A binder to this site on a YugN-like family protein from Paenibacillus must deal with a chemically mixed surface. Strands and loops present backbone groups, small nonpolar side chains and acidic residues side by side, and any polar group that loses its water on binding needs a new partner.

Target sequence: MIIENTGLNGVQSELFHLDESAEKLGFVRWQWEYYRATYDLKLEDKATNSEYFLRINTRAVEGKLESPHAVLAIEAVYIGRATFPHGMEYESPVPQPILNTATQRLQQLKQLLD

Starting antibody Fv: VH: QVQLQESGPGLVKPSETLSLTCTVSGFSISDNSFHWVRQAPGKGLEWLGVISSDGVDSYNTPFTSRLTISVDTSKNQFSLKLSSVTAADTAVYYCARRVDNVLDHWGQGTLVTVSS VL: EIVLTQSPDFQSVTPKEKVTITCRASQSIGSNLHWYQQKPDQSPKLLIKHGSKLESGIPSRFSGSGSGTDFTLTINSLEAEDAATYYCQQSKYWPATFGQGTKLEIK

This is the structural model for those sequences.
């Protein structure tokens, strides 16, 4: 599902600063092209023995992602259930404890990017 | 000494394309980004878009269909093209350098008038 | 898109007075707020960066304060040469946006 009203959509940051801030909160950056990256956080629900990914999609607005001074803008934030082996699906309901943890991490990220 | 200088025609007819060049001197444009900002007469500043020296461009939403920004590193130049102009595009056009998330150096600006 | 609202739009001022200009952001931008001065028929000039950092070569009578949504530019002892239009600009959110400007004129 898309997480709305996070205050993160449109936030821009230099790549090096976004990497440092996201890493402090457990996110891992994935990059498939020079102009786009995602930041993923794995969240485990022990009650159902299921895994979820909190995903932050970004786009380069200045420079290519090979430069630590490239500037990324956050486009959207998603959460979905992890699927084997490395996939994600968005149709399963997300447990409220997982949503609460995701919201807390997003607020912490927003503060680090201030 | 960093200097930016806008140049181009001061008069453009409606429906035609406005073309401007920003010439940079006093440093290499490598590893830098450059912004275009305009100011209609008696009005405030409006951000148009940005290009980095490696060619990544981004445009303010109202301009995505009409605005093209390009770079020529061999000439130390950036260019702006705004298509299908109207009287509302009459403004002073500035190029500016970004360092540390601020526009620290601005060109002197060039007035472009859109008139028949 | 972040809307920056400056106050006042216009102020007639006397030399040596303390002048205060405000900028309010439509949502929190941290300290990502910068101030520019534009004298008549000139290009904008950077004064204050990151809320409160004075740019090199700018007189110490200029200062900036604030964070989050409310920012202030202060001129502690106004000089005649400070008659200009002042703009705030935010860099936290794409796209970059400017305040509408505050014009200072000498009485």
């Amino acid at each position: 599902m898309i997480i709305e009203n996070t205050g993160l959509n449109g936030v821009q940051s230099e790549l090096f600063h976004l990497d440092e801030s996201a890493e402090k909160l457990g996110f891992v950056r994935w990059q498939w092209e020079y102009y786009r990256a995602t930041y993923d956080l794995k969240l485990e629900d022990k009650a159902t023995n299921s895994e979820y990914f909190l995903r932050i999609n970004t786009r380069a607005v200045e420079g290519k992602l090979e430069s630590p001074h490239a500037v990324l803008a956050i486009e959207a934030v998603y959460i979905g259930r992890a699927t084997f082996p490395h996939g994600m699906e968005y149709e399963s309901p997300v447990p409220q404890p997982i949503l609460n943890t995701a919201t807390q991490r997003l607020q912490q990220l927003k503060q680090l990017l201030d | 000494q960093v200097q930016l200088q806008e140049s181009g025609p001061g008069l453009v007819k409606p429906s035609e394309t406005l073309s401007l060049t920003c010439t940079v001197s006093g440093f290499s444009i490598s590893d830098n980004s450059f912004h275009w900002v305009r100011q209609a007469p008696g009005k405030g500043l409006e951000w148009l878009g940005v290009i980095s020296s490696d060619g990544v461009d981004s445009y303010n939403t109202p301009f995505t269909s009409r605005l093209t920004i390009s770079v020529d590193t061999s000439k130390n130049q950036f260019s702006l093209k705004l298509s299908s102009v109207t009287a509302a595009d009459t403004a002073v056009y500035y190029c500016a350098r970004r360092v540390d998330n601020v526009l620290d150096h601005w060109g002197q600006g060039t007035l472009v008038t859109v008139s028949s | 898109e972040i809307v920056l609202t400056q106050s006042p739009d216009f102020q007639s001022v006397t030399p040596k007075e303390k002048v205060t200009i405000t900028c309010r952001a439509s949502q929190s931008i941290g300290s990502n707020l910068h101030w520019y001065q534009q004298k008549p028929d000139q290009s904008p000039k950077l004064l204050i960066k990151h809320g409160s950092k004075l740019e090199s070569g700018i007189p110490s009578r200029f200062s900036g304060s604030g964070s989050g949504t409310d920012f202030t530019l202060t001129i502690n002892s106004l000089e005649a040469e400070d008659a200009a239009t002042y703009y705030c600009q935010q860099s936290k959110y794409w796209p970059a946006t400017f305040g509408q400007g505050t014009k200072l004129e000498i009485k």

Residues are numbered sequentially along each chain, not by an antibody convention. All structures and binding effects described here are computed, and none has been measured. Each variant is made from the best design so far, called the parent.

At the start, the heavy chain covers target Val61 to Lys64, while the third light-chain binding loop lies along target Gly10 to Gln12.

## Variant 1: light-chain W94S

Light-chain Trp94 rests against target Val61 and makes a backbone hydrogen bond with target Gly10. If W94S is applied, predicted binding falls sharply, and the parent is kept.

No reliable bound structure emerges. Serine has the same backbone groups, so the likely cause is the loss of the large ring and its packing.

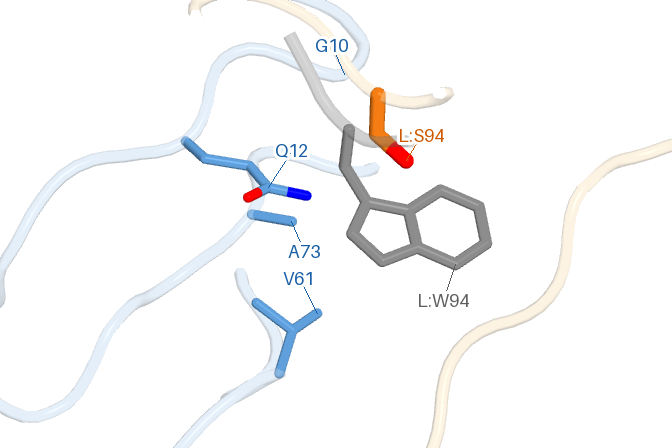
Light-chain W94S near target Gly10, Gln12, Val61 and Ala73, with the old side chain gray, the new one orange and target residues blue. In every panel, a dashed line is a polar contact in that particular model; a bond that most other predictions lack is treated as absent in the text.

## Variant 2: light-chain A96T

Light-chain Ala96 has no consistent contact with the target. The variant bearing A96T is predicted to outperform the parent, and takes its place.

Threonine only grazes target Gln12. Elsewhere, heavy-chain His35 gains a hydrogen bond to target Glu62 and light-chain Trp94 meets target Gln12, while light-chain Lys92 loses its bond to the backbone of target Leu113. The benefit may be indirect, with the branched side chain adjusting its neighbors.

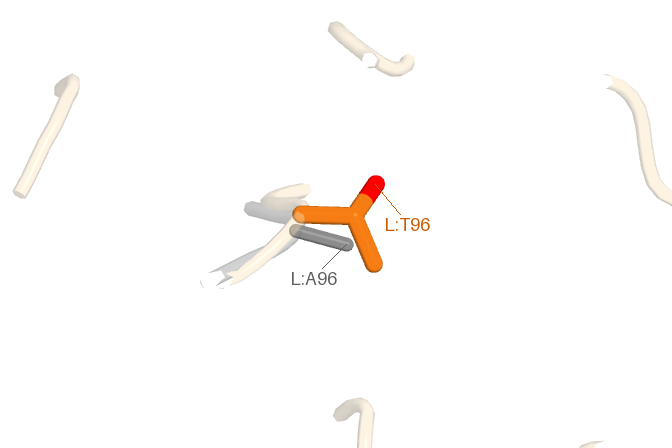
The light-chain A96T replacement, with no target residue near enough to draw.

## Variant 3: light-chain N32K and K92L

Light-chain Asn32 brushes target Leu113 and Asp114. Light-chain Lys92 touches target Val11, pairs backbones with target Gln12 and forms a salt bridge with Asp114. With N32K and K92L, the variant likely ranks above the parent as a binder, and both replacements are carried forward.

Light-chain Leu92 gives up the salt bridge but keeps the other contacts, and light-chain Lys32 hydrogen-bonds to the backbone of target Asp114. Leucine plausibly suits the adjacent valine, although this variant cannot apportion the credit.

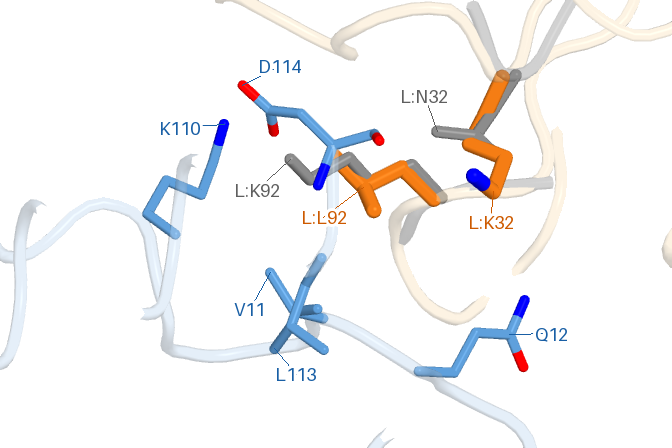
Light-chain N32K and K92L with target Val11, Gln12, Leu113 and Asp114.

## Variant 4: light-chain L92K

Light-chain Leu92 lies against target Val11 and bonds through its backbone to target Gln12. Introducing the reversion L92K decreases predicted affinity, so leucine stays.

The salt bridge to target Asp114 and the bond to target Leu113 return. However, light-chain Lys32 loses its bond to Asp114, and light-chain Tyr93 its packing against target Gly7. The two lysines may compete for one residue, so that a new salt bridge brings no net gain.

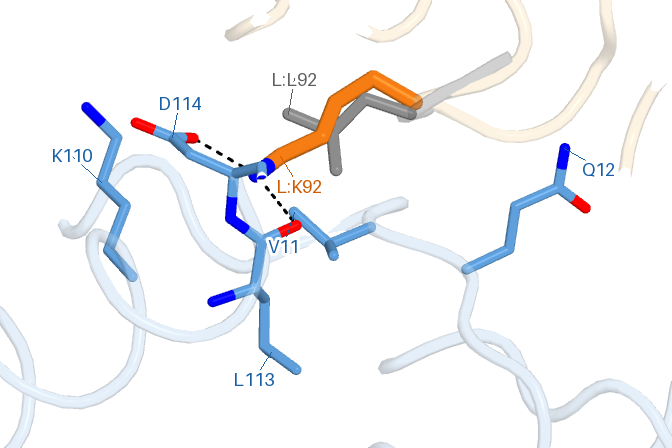
Light-chain L92K with target Val11, Gln12, Leu113 and Asp114.

## Variant 5: heavy-chain D54S and light-chain Y93T

Heavy-chain Asp54 contacts target Gly63 and Lys64, bonding to the latter's backbone. Light-chain Tyr93 covers target Gly7, Asn9, Gly10 and Val11, bonding to the Gly7 backbone. If D54S and Y93T are applied, binding is expected to drop steeply, and neither is kept.

The complex cannot be modelled with confidence. Both smaller side chains may fall short of their former partners, but their effects cannot be separated.

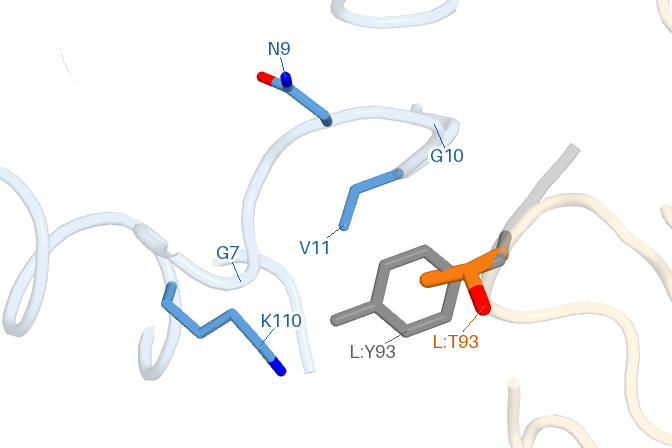
Light-chain Y93T beside target Gly7, Asn9, Gly10 and Val11.

## Variant 6: heavy-chain S33Y

Heavy-chain Ser33 hydrogen-bonds to target Glu62. The variant bearing S33Y underperforms the parent in the prediction and is set aside.

Tyrosine contacts target Glu62 and His69 and bonds to target Ser67 and the Ala70 backbone, but the bond to Glu62 disappears. Heavy-chain Val56 also leaves target Lys64, and heavy-chain Asp100 approaches the like-charged target Glu14. The added contacts apparently do not repay these changes.

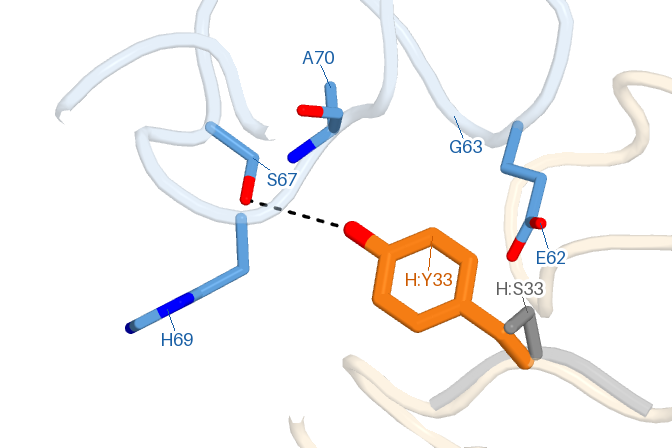
Heavy-chain S33Y among target Glu62, Ser67, His69 and Ala70.

## Variant 7: heavy-chain S58L

Heavy-chain Ser58 touches target Val61 and hydrogen-bonds to its backbone. With S58L, the variant likely ranks far below the parent, which is retained.

Leucine still touches the valine but has no hydroxyl. It probably covers a polar backbone group while leaving it unpaired.

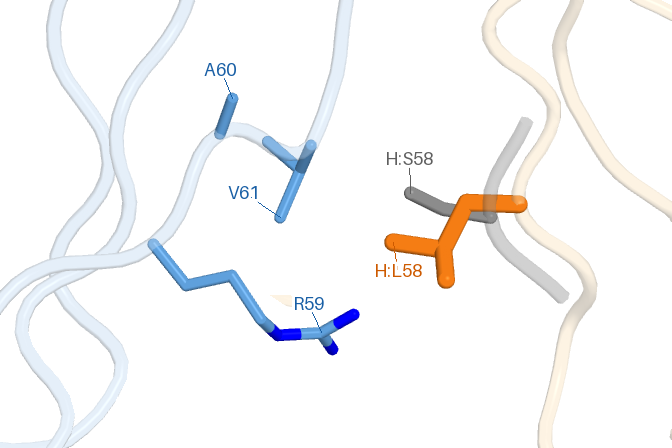
Heavy-chain S58L beside target Arg59, Ala60 and Val61.

## Variant 8: heavy-chain D54N and light-chain G30Y

Heavy-chain Asp54 engages target Gly63 and Lys64, whereas light-chain Gly30 scarcely reaches target Asp114. Introducing D54N and G30Y greatly decreases computed affinity, and the parent stands.

There is no dependable bound structure to explain the loss. Removal of the carboxylate, crowding by the new ring, or both could be responsible.

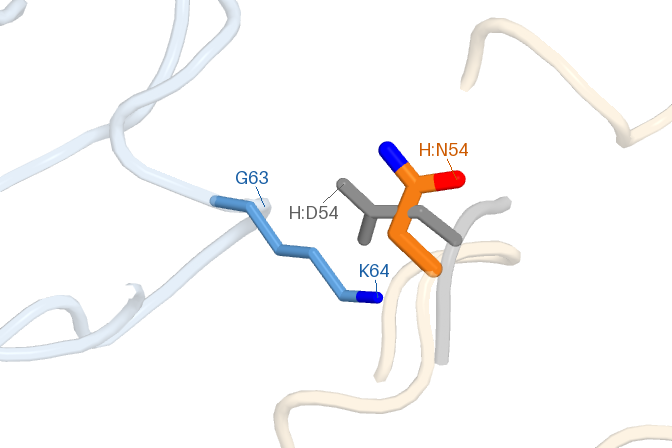
Heavy-chain D54N beside target Gly63 and Lys64.

## Variant 9: heavy-chain S33Y and light-chain W94Y

Heavy-chain Ser33 bonds to target Glu62, and light-chain Trp94 contacts target Gly10, Gln12 and Val61. If S33Y and W94Y are applied, predicted binding goes down, so both are discarded.

Heavy-chain Tyr33 makes the same contacts as in variant 6, which may suffice to explain the decline. Light-chain Tyr94 preserves the tryptophan's contacts, although neighboring Tyr93 loses touch with target Asn9. Another aromatic ring thus seems better tolerated here than serine.

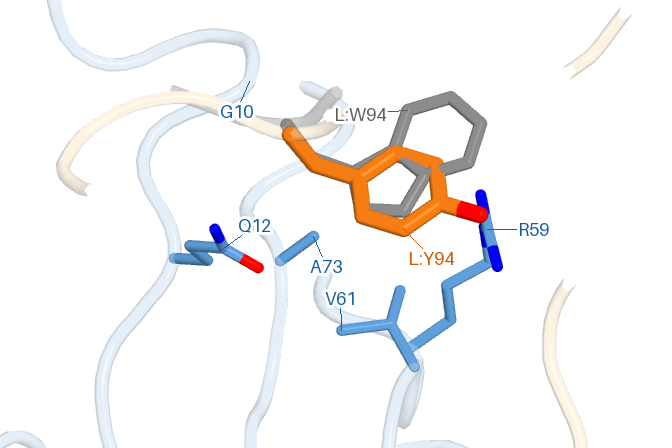
Light-chain W94Y with target Gly10, Gln12 and Val61.

## Variant 10: light-chain K32L

Light-chain Lys32 hydrogen-bonds to the backbone of target Asp114. The variant bearing K32L is predicted to underperform the parent by a wide margin, and lysine remains.

Leucine makes only glancing contact with target Leu113 and Asp114. This acidic end of the target sequence probably favors a positively charged hydrogen-bond donor.

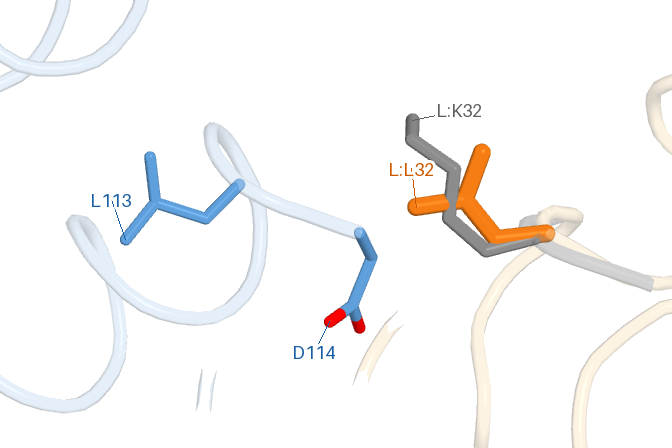
Light-chain K32L near target Leu113 and Asp114.

## Variant 11: light-chain G30A

Light-chain Gly30 lies just within reach of target Asp114. With G30A, the variant likely ranks below the parent and is not adopted.

Alanine now presses against the aspartate, but light-chain Lys32 loses its hydrogen bond and light-chain Leu92 its contact with target Val11. Even one methyl group appears to disturb this corner.

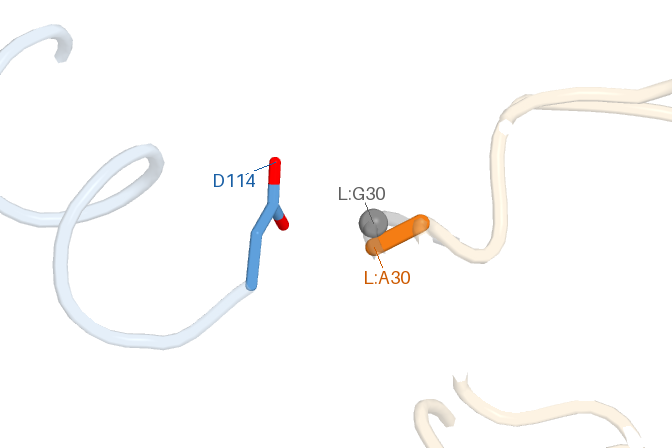
Light-chain G30A beside target Asp114.

## Variant 12: heavy-chain V99E

Heavy-chain Val99 makes no persistent target contact. Introducing V99E leaves predicted affinity about the same, and the parent is kept.

Glutamate finds no steady partner either, which probably explains why the added charge matters so little.

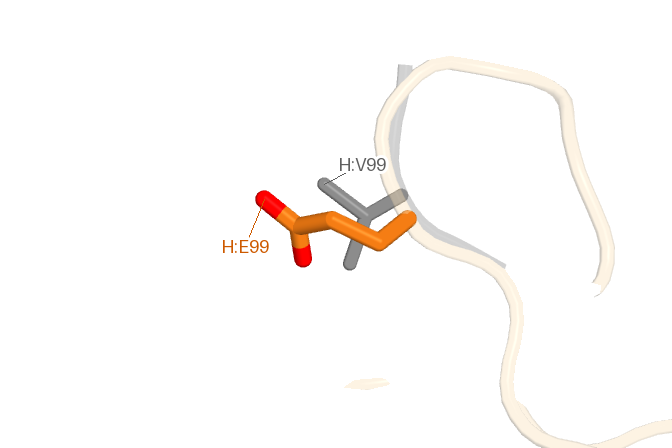
The heavy-chain V99E replacement, with no target residue near enough to draw.

## Variant 13: heavy-chain V56T and light-chain L92K

Heavy-chain Val56 lies against target Glu62, Gly63 and Lys64, and light-chain Leu92 contacts target Val11 and Gln12. If V56T and L92K are applied, binding is expected to weaken, so neither is retained.

Threonine trades target Lys64 for target Tyr35. Light-chain Lys92 again forms its salt bridge with target Asp114 as light-chain Lys32 loses its bond. Because L92K is unfavorable alone, the effect of V56T remains uncertain.

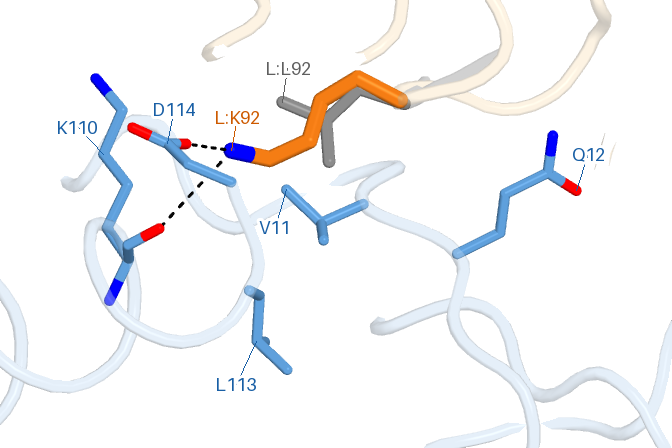
Light-chain L92K near target Val11, Gln12 and Asp114.

## Variant 14: light-chain Y93L

Light-chain Tyr93 spans target Gly7, Asn9, Gly10 and Val11. The variant bearing Y93L falls far short of the parent in predicted binding, and tyrosine stays.

Leucine reaches only target Gly10 and Val11, and the hydrogen bond to the Gly7 backbone is gone. Glycines leave backbone exposed, which probably suits a flat ring tipped with a hydroxyl. Loss of the same ring may have contributed in variant 5.

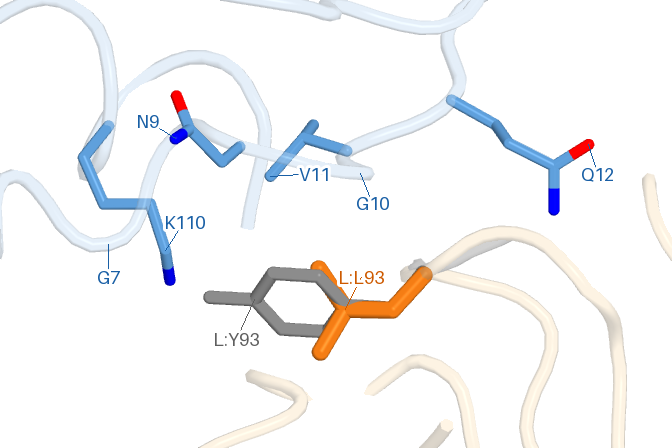
Light-chain Y93L beside target Gly7, Asn9, Gly10 and Val11.

## Variant 15: heavy-chain N101M

Heavy-chain Asn101 has no stable contact with the target. With N101M, the variant likely ranks above the parent, and the replacement is adopted.

Methionine settles against target Gln12, Glu14 and Val71. Its long, flexible, nonpolar side chain presumably fills unused space, outweighing the approach of heavy-chain Asp100 to the like-charged target Glu14.

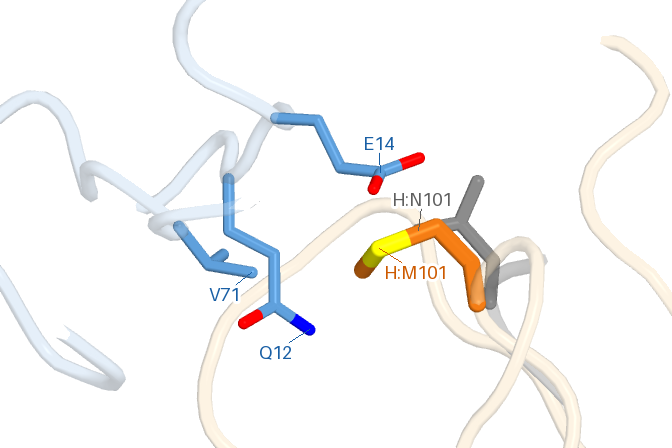
Heavy-chain N101M with target Gln12, Glu14 and Val71.

## What the target asks of a binder

Variant 15 is the best design overall, combining light-chain N32K, K92L and A96T with heavy-chain N101M. It is predicted to bind far better than the starting antibody, and its interface is modelled with confidence.

Final sequence: VH: QVQLQESGPGLVKPSETLSLTCTVSGFSISDNSFHWVRQAPGKGLEWLGVISSDGVDSYNTPFTSRLTISVDTSKNQFSLKLSSVTAADTAVYYCARRVDMVLDHWGQGTLVTVSS VL: EIVLTQSPDFQSVTPKEKVTITCRASQSIGSKLHWYQQKPDQSPKLLIKHGSKLESGIPSRFSGSGSGTDFTLTINSLEAEDAATYYCQQSLYWPTTFGQGTKLEIK

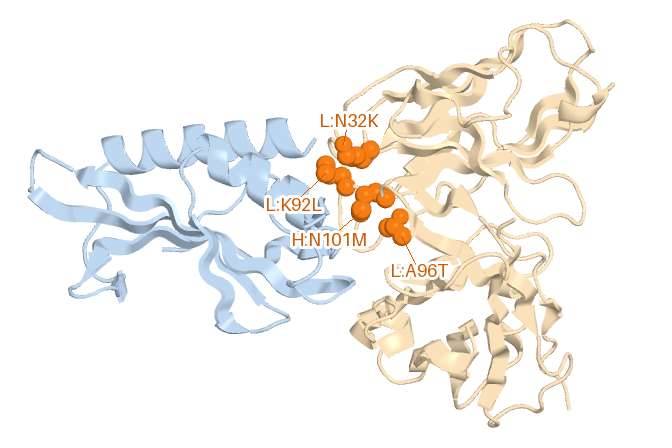
The final complex, with the target pale blue, the binder pale orange and side chains that differ from the start as orange spheres.

The predictions favor a binder that satisfies the target's exposed backbone and surrounds target Glu62 with polar partners. Heavy-chain Ser33, His35 and Arg98 engage that carboxylate, while heavy-chain Ser52, Asp54 and Ser58 bond to the nearby backbone. Of these, only Ser33 and Ser58 are tested singly, and each fares better than its bulkier replacement.

In the light chain, they favor tyrosine at 93, an aromatic ring at 94, threonine at 96, and lysine at 32 paired with leucine at 92. A flexible nonpolar residue at heavy-chain 101 extends the packing.

They disfavor shrinking the light-chain aromatics, enlarging light-chain Gly30, placing a second lysine at target Asp114, and exchanging a hydrogen bond to the target's backbone for nonpolar contact alone.